The target was a glycolipid transfer protein domain-containing protein from Mirini, possibly a single domain of it.

Target sequence: MSDGDKSITSNGNVEYFDIPAVHLQLKNCLLDNGDIHLDSYLKVYKELVKFCNLLGNVFKFVKDEIESKSEILNQLKSQHAEEFQTLKGMVKYEMESGKLNKKNYTSGCRTLLRLHWGLDFMRTFLKRVHAMDLEDKTSTVGREVYHTTLGSRHAWYIRYGASAAMYLLPSKRILIDMICGGQLDSAIVDEMPHMLQTADEVYNRTEIVYEMNNLLKLE

Starting minibinder sequence: DLLELLREFLRKLKKPLRRLLDDDDDDDDDDDDDDEFDKLRRMLELAKAIFEELYERLENGGDDDDDDDEEDEEIYEIKELMDAVMKDAEDFPR

Predicted complex (target, then binder):
Amino acid sequence: MSDGDKSITSNGNVEYFDIPAVHLQLKNCLLDNGDIHLDSYLKVYKELVKFCNLLGNVFKFVKDEIESKSEILNQLKSQHAEEFQTLKGMVKYEMESGKLNKKNYTSGCRTLLRLHWGLDFMRTFLKRVHAMDLEDKTSTVGREVYHTTLGSRHAWYIRYGASAAMYLLPSKRILIDMICGGQLDSAIVDEMPHMLQTADEVYNRTEIVYEMNNLLKLE
Amino acid sequence: DLLELLREFLRKLKKPLRRLLDDDDDDDDDDDDDDEFDKLRRMLELAKAIFEELYERLENGGDDDDDDDEEDEEIYEIKELMDAVMKDAEDFPR
């Protein structure tokens, strides 16, 4: 992270979606034996918060959800540092201790599952954006991807709000300009498919761990 | 189509707000009701933010309003619906 602080530049406010930083944190998620490093996972979402800020006040509800879920997981990590270093460690701890369904305890497995659903949206949306024409509106893609990834998991009022918010997404040209910090940088754009391949690996590992432990239906 | 979606969003939010007010005649006693109210409040804030962004874009694009008179009237209709829903929400507790 030390070099990333100096890369933040532009006309006064430099918060952009830093694809190399996201890709690094996604790679750092991938541990041996099909496990996931939780701190790196949360750092991916810390970068996504920066992107939400660039999109404007309409997407503050997304930022608030990410920060709320991240705070819960950070508090659990502070209380159970060894067990919450990895996805498999968290799963084992909550299942063996009986805390998965304990009243007055906010489960890390339940919390991370929501972020897992968000990662499915992020990876799918960015793949679609990468493949589209530069002048096409990302709003249509955003609404389509939302309905195929998150929509069935959300209550009706969240679906209406999120769908409406997607209409305010900019064209691909503007979105890429936000990602590149005001300058088109083909090296950053060319890294996106590699970042997305790593995101798929993180997503698929998490899905497998949840499925093997019968956790995909957690409320 | 955004204006239609926003109108439906606000209309659908109005119904559960009124249902919660009607349920005040019943035993209210539960964190579940507070969570439902908080979720609706957050969605009202989102609807407001979407409308404000849309309205701001209209002011910045004022030169392109040759064929947009119907959108202007539709936007006023949505503003009145939003004002009504926000007024109802002021009656909700914390």

Nothing here was measured: every structure and outcome is a computed prediction.

The first variant combined L2I and F9M in the binder's first helix. Leu2 had rested against the target's Ala164 and Tyr167, and Phe9 against Tyr157, Tyr160 and Gly161. The variant came out behind the starting design in the prediction, with no reliable placement on the target. Both side chains stayed hydrophobic, so altered shape may have been the problem. The starting design remained the incumbent, the best design so far.

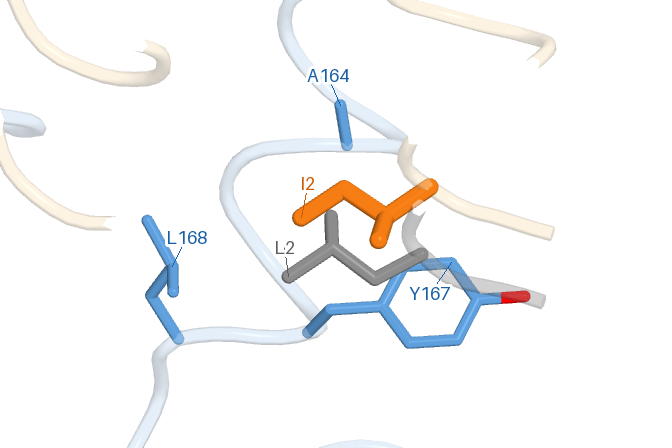
L2I near the target's Ala164, Tyr167 and Leu168, with the old side chain gray, the new one orange and target residues blue. Each close-up shows one of several predicted models, with close polar atoms joined by dashes; the text goes by what most predictions agree on, which may be fewer bonds.

Next came D30P in a binder loop and L40M in the second helix, where neither original residue had kept steady contact with the target. The predicted effect was positive, and both mutations were carried forward. Met40 reached the target's Tyr157, as did the binder's Glu36, while Phe9 and Leu13 picked up the target's Trp156 and Ala49 loosened from its Val58. Methionine's flexible chain suits an aromatic face, which may explain the gain, although Pro30 could have helped indirectly without binding the target itself.

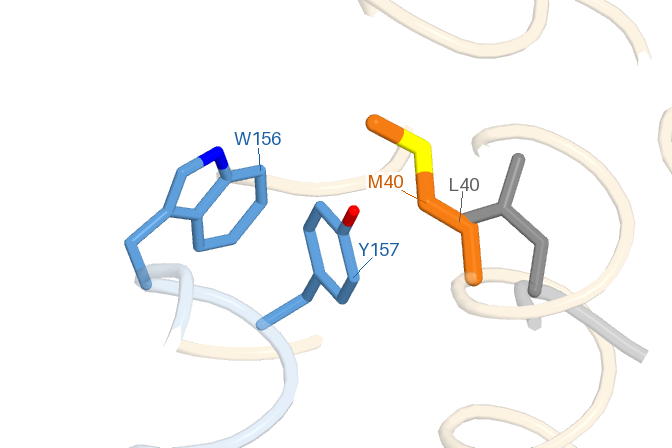
L40M beside the target's Trp156 and Tyr157.

F9Q, E36S and I50Y were tried together. Phe9 had lain against the target's Trp156, Tyr157, Tyr160 and Gly161, Glu36 against Tyr157, and Ile50 against Val58, Ala164, Ala165 and Leu168. This variant fell far behind the incumbent in the prediction, and its binding position was uncertain. A polar amide among aromatic rings, a shortened residue 36 or a bulky tyrosine against the alanines could each have contributed.

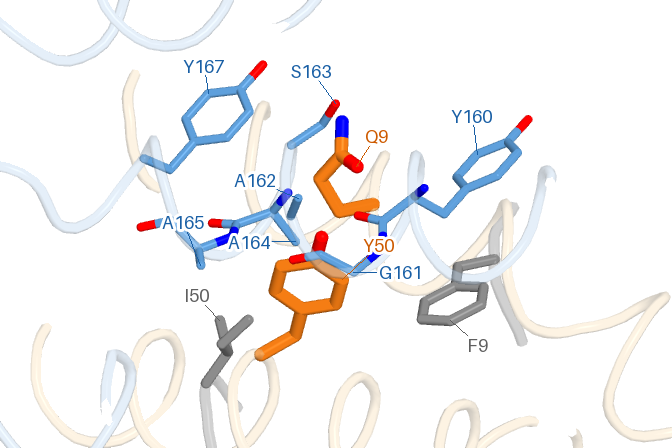
I50Y and F9Q laid onto the incumbent's pose, with the target's Tyr160, Gly161, Ala164, Ala165 and neighbors.

L46F enlarged a second-helix leucine that had nestled against the target's Val58, Phe61 and Gly161. The predicted effect was strongly negative, and no dependable complex emerged. Glycine lets a neighboring helix approach closely, and a rigid ring probably did not fit the space that leucine had filled.

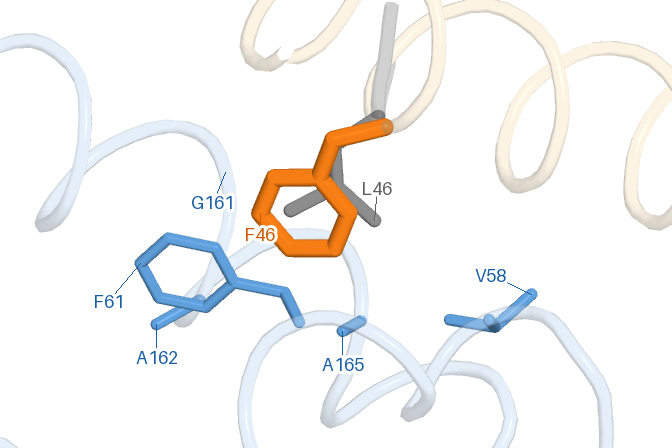
L46F among the target's Val58, Phe61, Gly161, Ala162 and Ala165.

M43E put a charge one helical turn away, where the binder's methionine had covered the target's Tyr157 and Ile158. It came out far behind in the prediction and could not be placed with confidence. The likely reason was the cost of stripping water from a carboxylate to press it against a largely nonpolar surface.

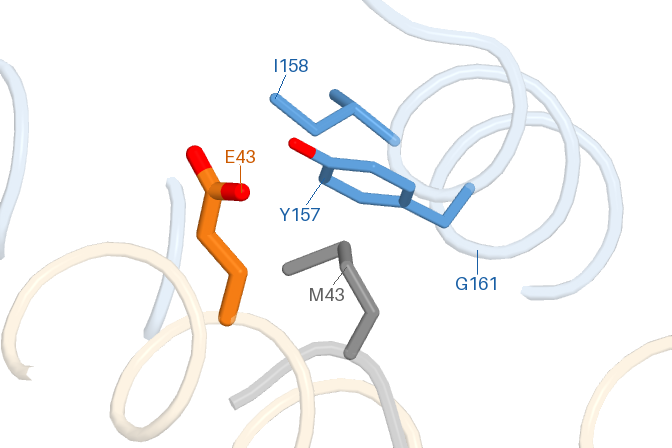
M43E laid onto the incumbent's pose, near the target's Tyr157, Ile158 and Gly161.

Another variant carried L2D, F9I and A49G. Leu2 had touched the target's Ala164 and Tyr167, Phe9 had sat in the aromatic patch around Tyr157, and Ala49 had only grazed Val58. Together they had a large negative predicted effect, leaving the binding mode unresolved. Aspartate brought charge to a hydrophobic contact, isoleucine branches close to the backbone, and glycine tends to weaken helices, but their separate costs were unknown.

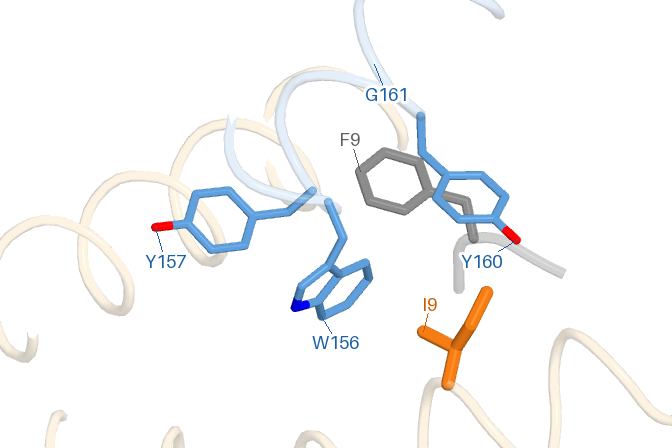
F9I laid onto the incumbent's pose, with the target's Trp156, Tyr157, Tyr160 and Gly161.

L13I, I50F and E53S altered both helices. Leu13 had met the target's Trp156, Ile50 the patch formed by Val58, Ala164, Ala165 and Leu168, and Glu53 Leu168. The prediction put this variant far behind, without a trustworthy pose. As with tyrosine earlier, a ring at position 50 may have crowded the target helix, although neither ring was tested alone.

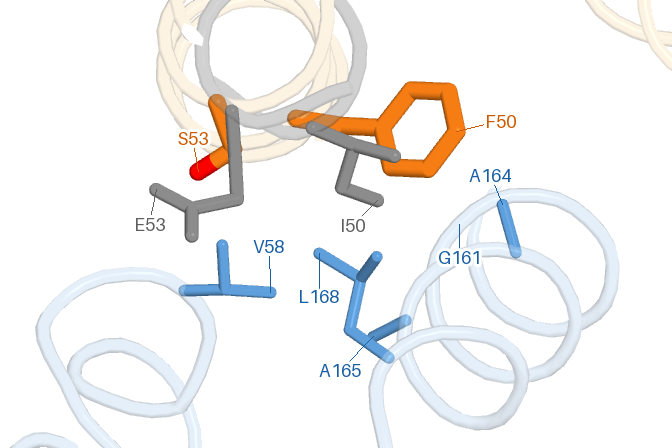
I50F and E53S laid onto the incumbent's pose, near the target's Val58, Ala164, Ala165 and Leu168.

D1F, F9K and L46I followed. The backbone of Asp1 had hydrogen-bonded to the target's Tyr167, Phe9 had contacted the aromatic patch, and Leu46 had adjoined Val58, Phe61 and Gly161. The predicted effect was strongly negative, with no convincing arrangement of the two proteins. Lysine may have buried a charge, and isoleucine, although the same size as leucine, may have put its branch where there was little room.

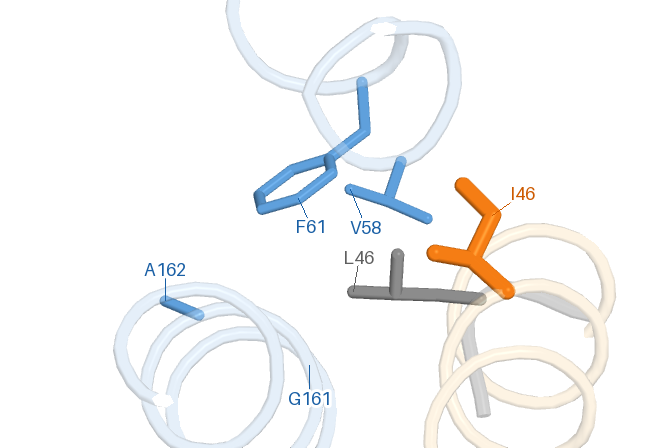
L46I with the target's Val58, Phe61, Gly161 and Ala162.

L5W was paired with L46M. Leu5 had spanned the target's Tyr160, Ser163, Ala164 and Tyr167, while Leu46 had occupied the site by Val58, Phe61 and Gly161. The pair came out behind in the prediction. Trp5 added a hydrogen bond to Tyr167 but lost Ala164, and Met46 lost Val58. Elsewhere, the binder's Arg42 reached the target's Phe61 and Ala49 regained Val58. These additions apparently did not make up for the fit of the leucines.

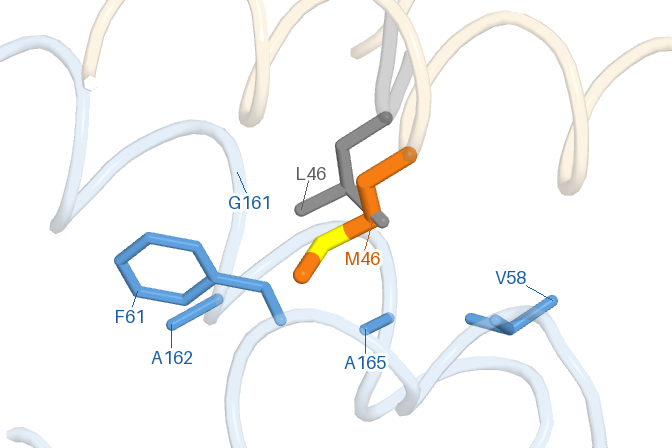
L46M against the target's Val58, Phe61, Gly161, Ala162 and Ala165.

L5V shortened the same leucine between the target's Tyr160 and Tyr167, and K12M removed the charge from a lysine lying on Trp156 and Tyr160. Here the predicted effect was negative. Met12 kept the lysine's partners, but Val5 held only Ala164 and Tyr167. Although Ala49 recovered Val58, Phe9 lost Trp156 and Tyr157, and Leu13 lost Trp156. Valine may have been too short to seat the first helix well.

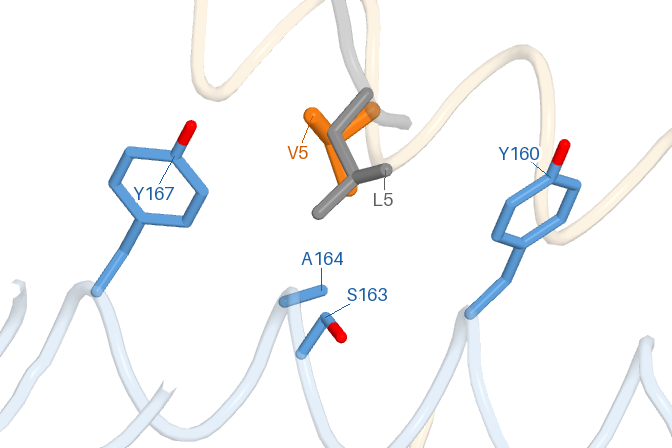
L5V with the target's Tyr160, Ser163, Ala164 and Tyr167.

A49I enlarged a second-helix alanine that had just brushed the target's Val58. This variant came out ahead in the prediction and became the incumbent. Ile49 lay against both Asn57 and Val58 in a target loop, while the binder's Leu46 gave up Val58. The longer hydrophobic side chain probably covered surface that alanine could hardly reach, and as the only mutation it could be credited with the gain.

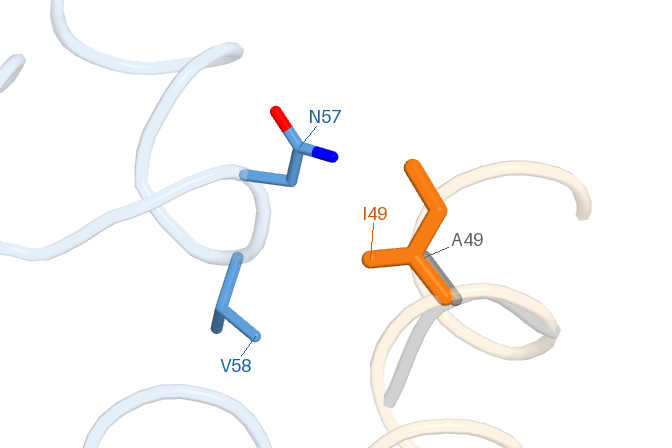
A49I next to the target's Asn57 and Val58.

L5E and M43L were then applied to that design. Leu5 had contacted the target's Tyr160, Ser163, Ala164 and Tyr167, and Met43 its Tyr157 and Ile158. The variant landed far behind in the prediction, and its placement was unreliable. A carboxylate in the mostly nonpolar site at position 5 was the more obvious suspect, but leucine might also have lacked methionine's reach.

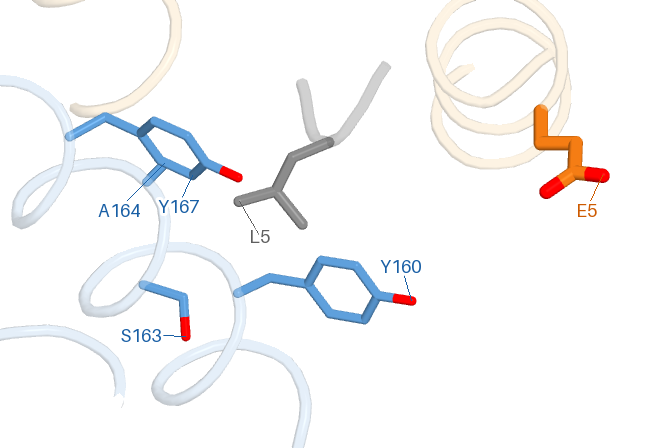
L5E laid onto the incumbent's pose, among the target's Tyr160, Ser163, Ala164 and Tyr167.

E36L and R57F replaced charged residues in the second helix. Glu36 had leaned on the target's Tyr157, and the binder's Arg57 had started out against Leu168, hydrogen-bonding to its backbone. The predicted effect was large and negative. Neither new side chain held a steady contact, and the binder's Glu8 lost its hydrogen bond to the target's Tyr160. Phenylalanine cannot donate arginine's hydrogen bond, which may have mattered, and the added hydrophobic surface found no lasting partner.

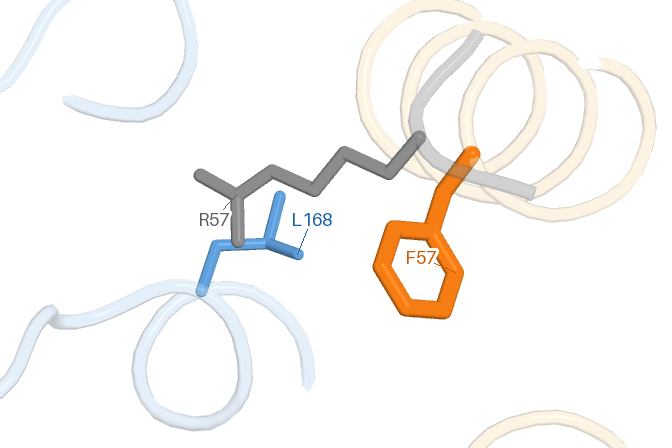
R57F near the target's Leu168.

D1S, L21K and K39G arrived together. Asp1 by then only skimmed the target's Tyr167, Leu21 had no steady partner, and Lys39 lay against Tyr157. The combination came out ahead in the prediction, and all three were kept. Ser1 and Gly39 touched the target only lightly, and Lys21 made no lasting contact. The binder's Met40 gained the target's Trp156, while Phe9 lost Gly161. Removing the lysine may have let Met40 settle, but the contacts did not clearly explain the gain.

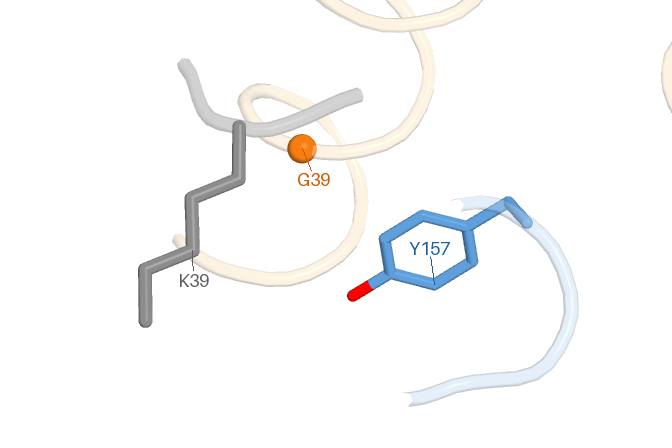
K39G beside the target's Tyr157.

L2I and E36L returned, now with K12R. Leu2 had touched the target's Ala164 and Tyr167, Lys12 its Trp156 and Tyr160, and Glu36 its Tyr157. The prediction placed this variant behind the incumbent. Arg12 and Leu36 preserved their predecessors' contacts and Phe9 regained Gly161, but Ile2 lost Ala164. That loss suggested a poorer fit for isoleucine, consistent with the first variant, though L2I was never isolated.

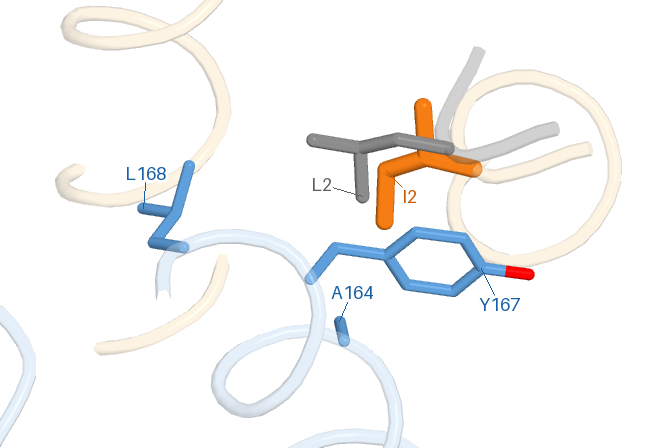
L2I alongside the target's Ala164, Tyr167 and Leu168.

F9L removed the ring that had been lying against the target's Trp156, Tyr157 and Tyr160. The predicted effect was about neutral, and the incumbent kept Phe9. Leu9 retained both tyrosines and lost Trp156. An aromatic ring thus appeared dispensable in this background, and the earlier setbacks involving position 9 may have reflected charge, polarity, shape or the accompanying mutations.

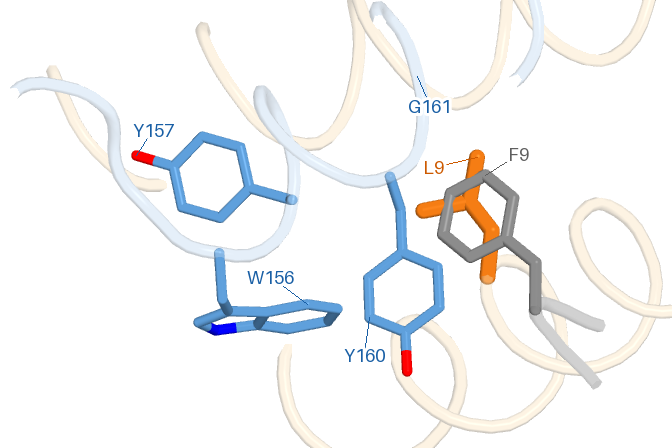
F9L with the target's Trp156, Tyr157, Tyr160 and Gly161.

L5G, M40I and I50V trimmed or reshaped hydrophobic side chains. Leu5 had bridged the target's Tyr160 and Tyr167, Met40 had covered Trp156 and Tyr157, and Ile50 had met Val58, Ala164, Ala165 and Leu168. The variant came out far behind in the prediction. Gly5 had no steady contact, Ile40 kept only Tyr157, Val50 kept only Leu168, and the binder's Glu8 slipped off Tyr160. Thinner packing along both helices was the likely cause.

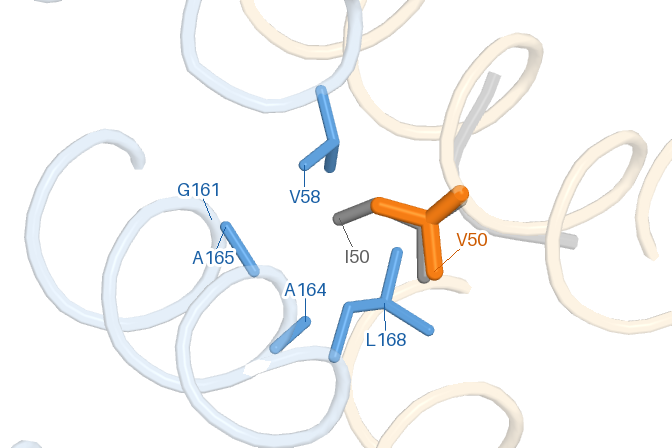
I50V near the target's Val58, Gly161, Ala164, Ala165 and Leu168.

The best design overall carried D1S, L21K, D30P, K39G, L40M and A49I. It came out far ahead of the starting design in the prediction, with a confidently modelled interface.

Its sequence was: SLLELLREFLRKLKKPLRRLKDDDDDDDDPDDDDDEFDGMRRMLELAKIIFEELYERLENGGDDDDDDDEEDEEIYEIKELMDAVMKDAEDFPR

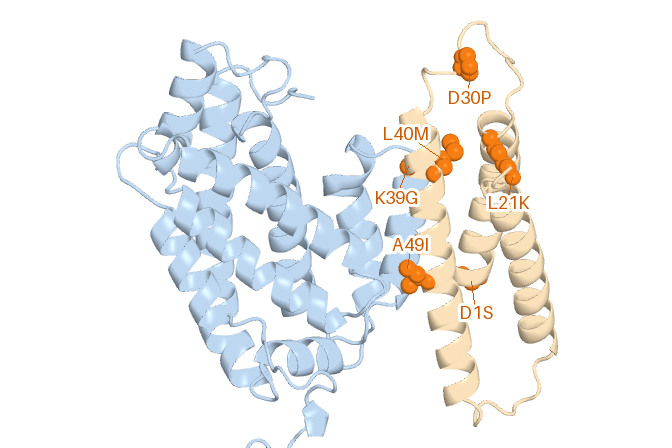
The final complex, with the target pale blue, the binder pale orange and side chains that differ from the start as orange spheres.

For this target, the predictions favored two binder helices laying well-fitted hydrophobic side chains over the helical stretch from Trp156 to Leu168 and the neighboring Val58 and Phe61. On the first helix, that meant leucines at positions 2 and 5 against the target's Ala164 and Tyr167, and phenylalanine or leucine at 9 against Tyr157 and Tyr160. The binder's Lys12 and Leu13 covered the target's Trp156, and Glu8 hydrogen-bonded to Tyr160.

On the second helix, the predictions favored methionines at 40 and 43 around the target's Tyr157, leucine at 46 against Phe61 and Gly161, isoleucine at 49 reaching Asn57 and Val58, and isoleucine at 50 over Ala164, Ala165 and Leu168. The binder's Glu36 and Glu53 flanked this row.

The clearest things to avoid, each tested alone, were a negative charge at position 43 and a bulky ring at 46. Combined mutations also argued, less directly, against charges at 2, 5 and 9, rings at 50, shorter side chains at 5 and 50, and making both 36 and 57 hydrophobic. The predictions favored preserving the snug central contacts and extending hydrophobic reach at their edges.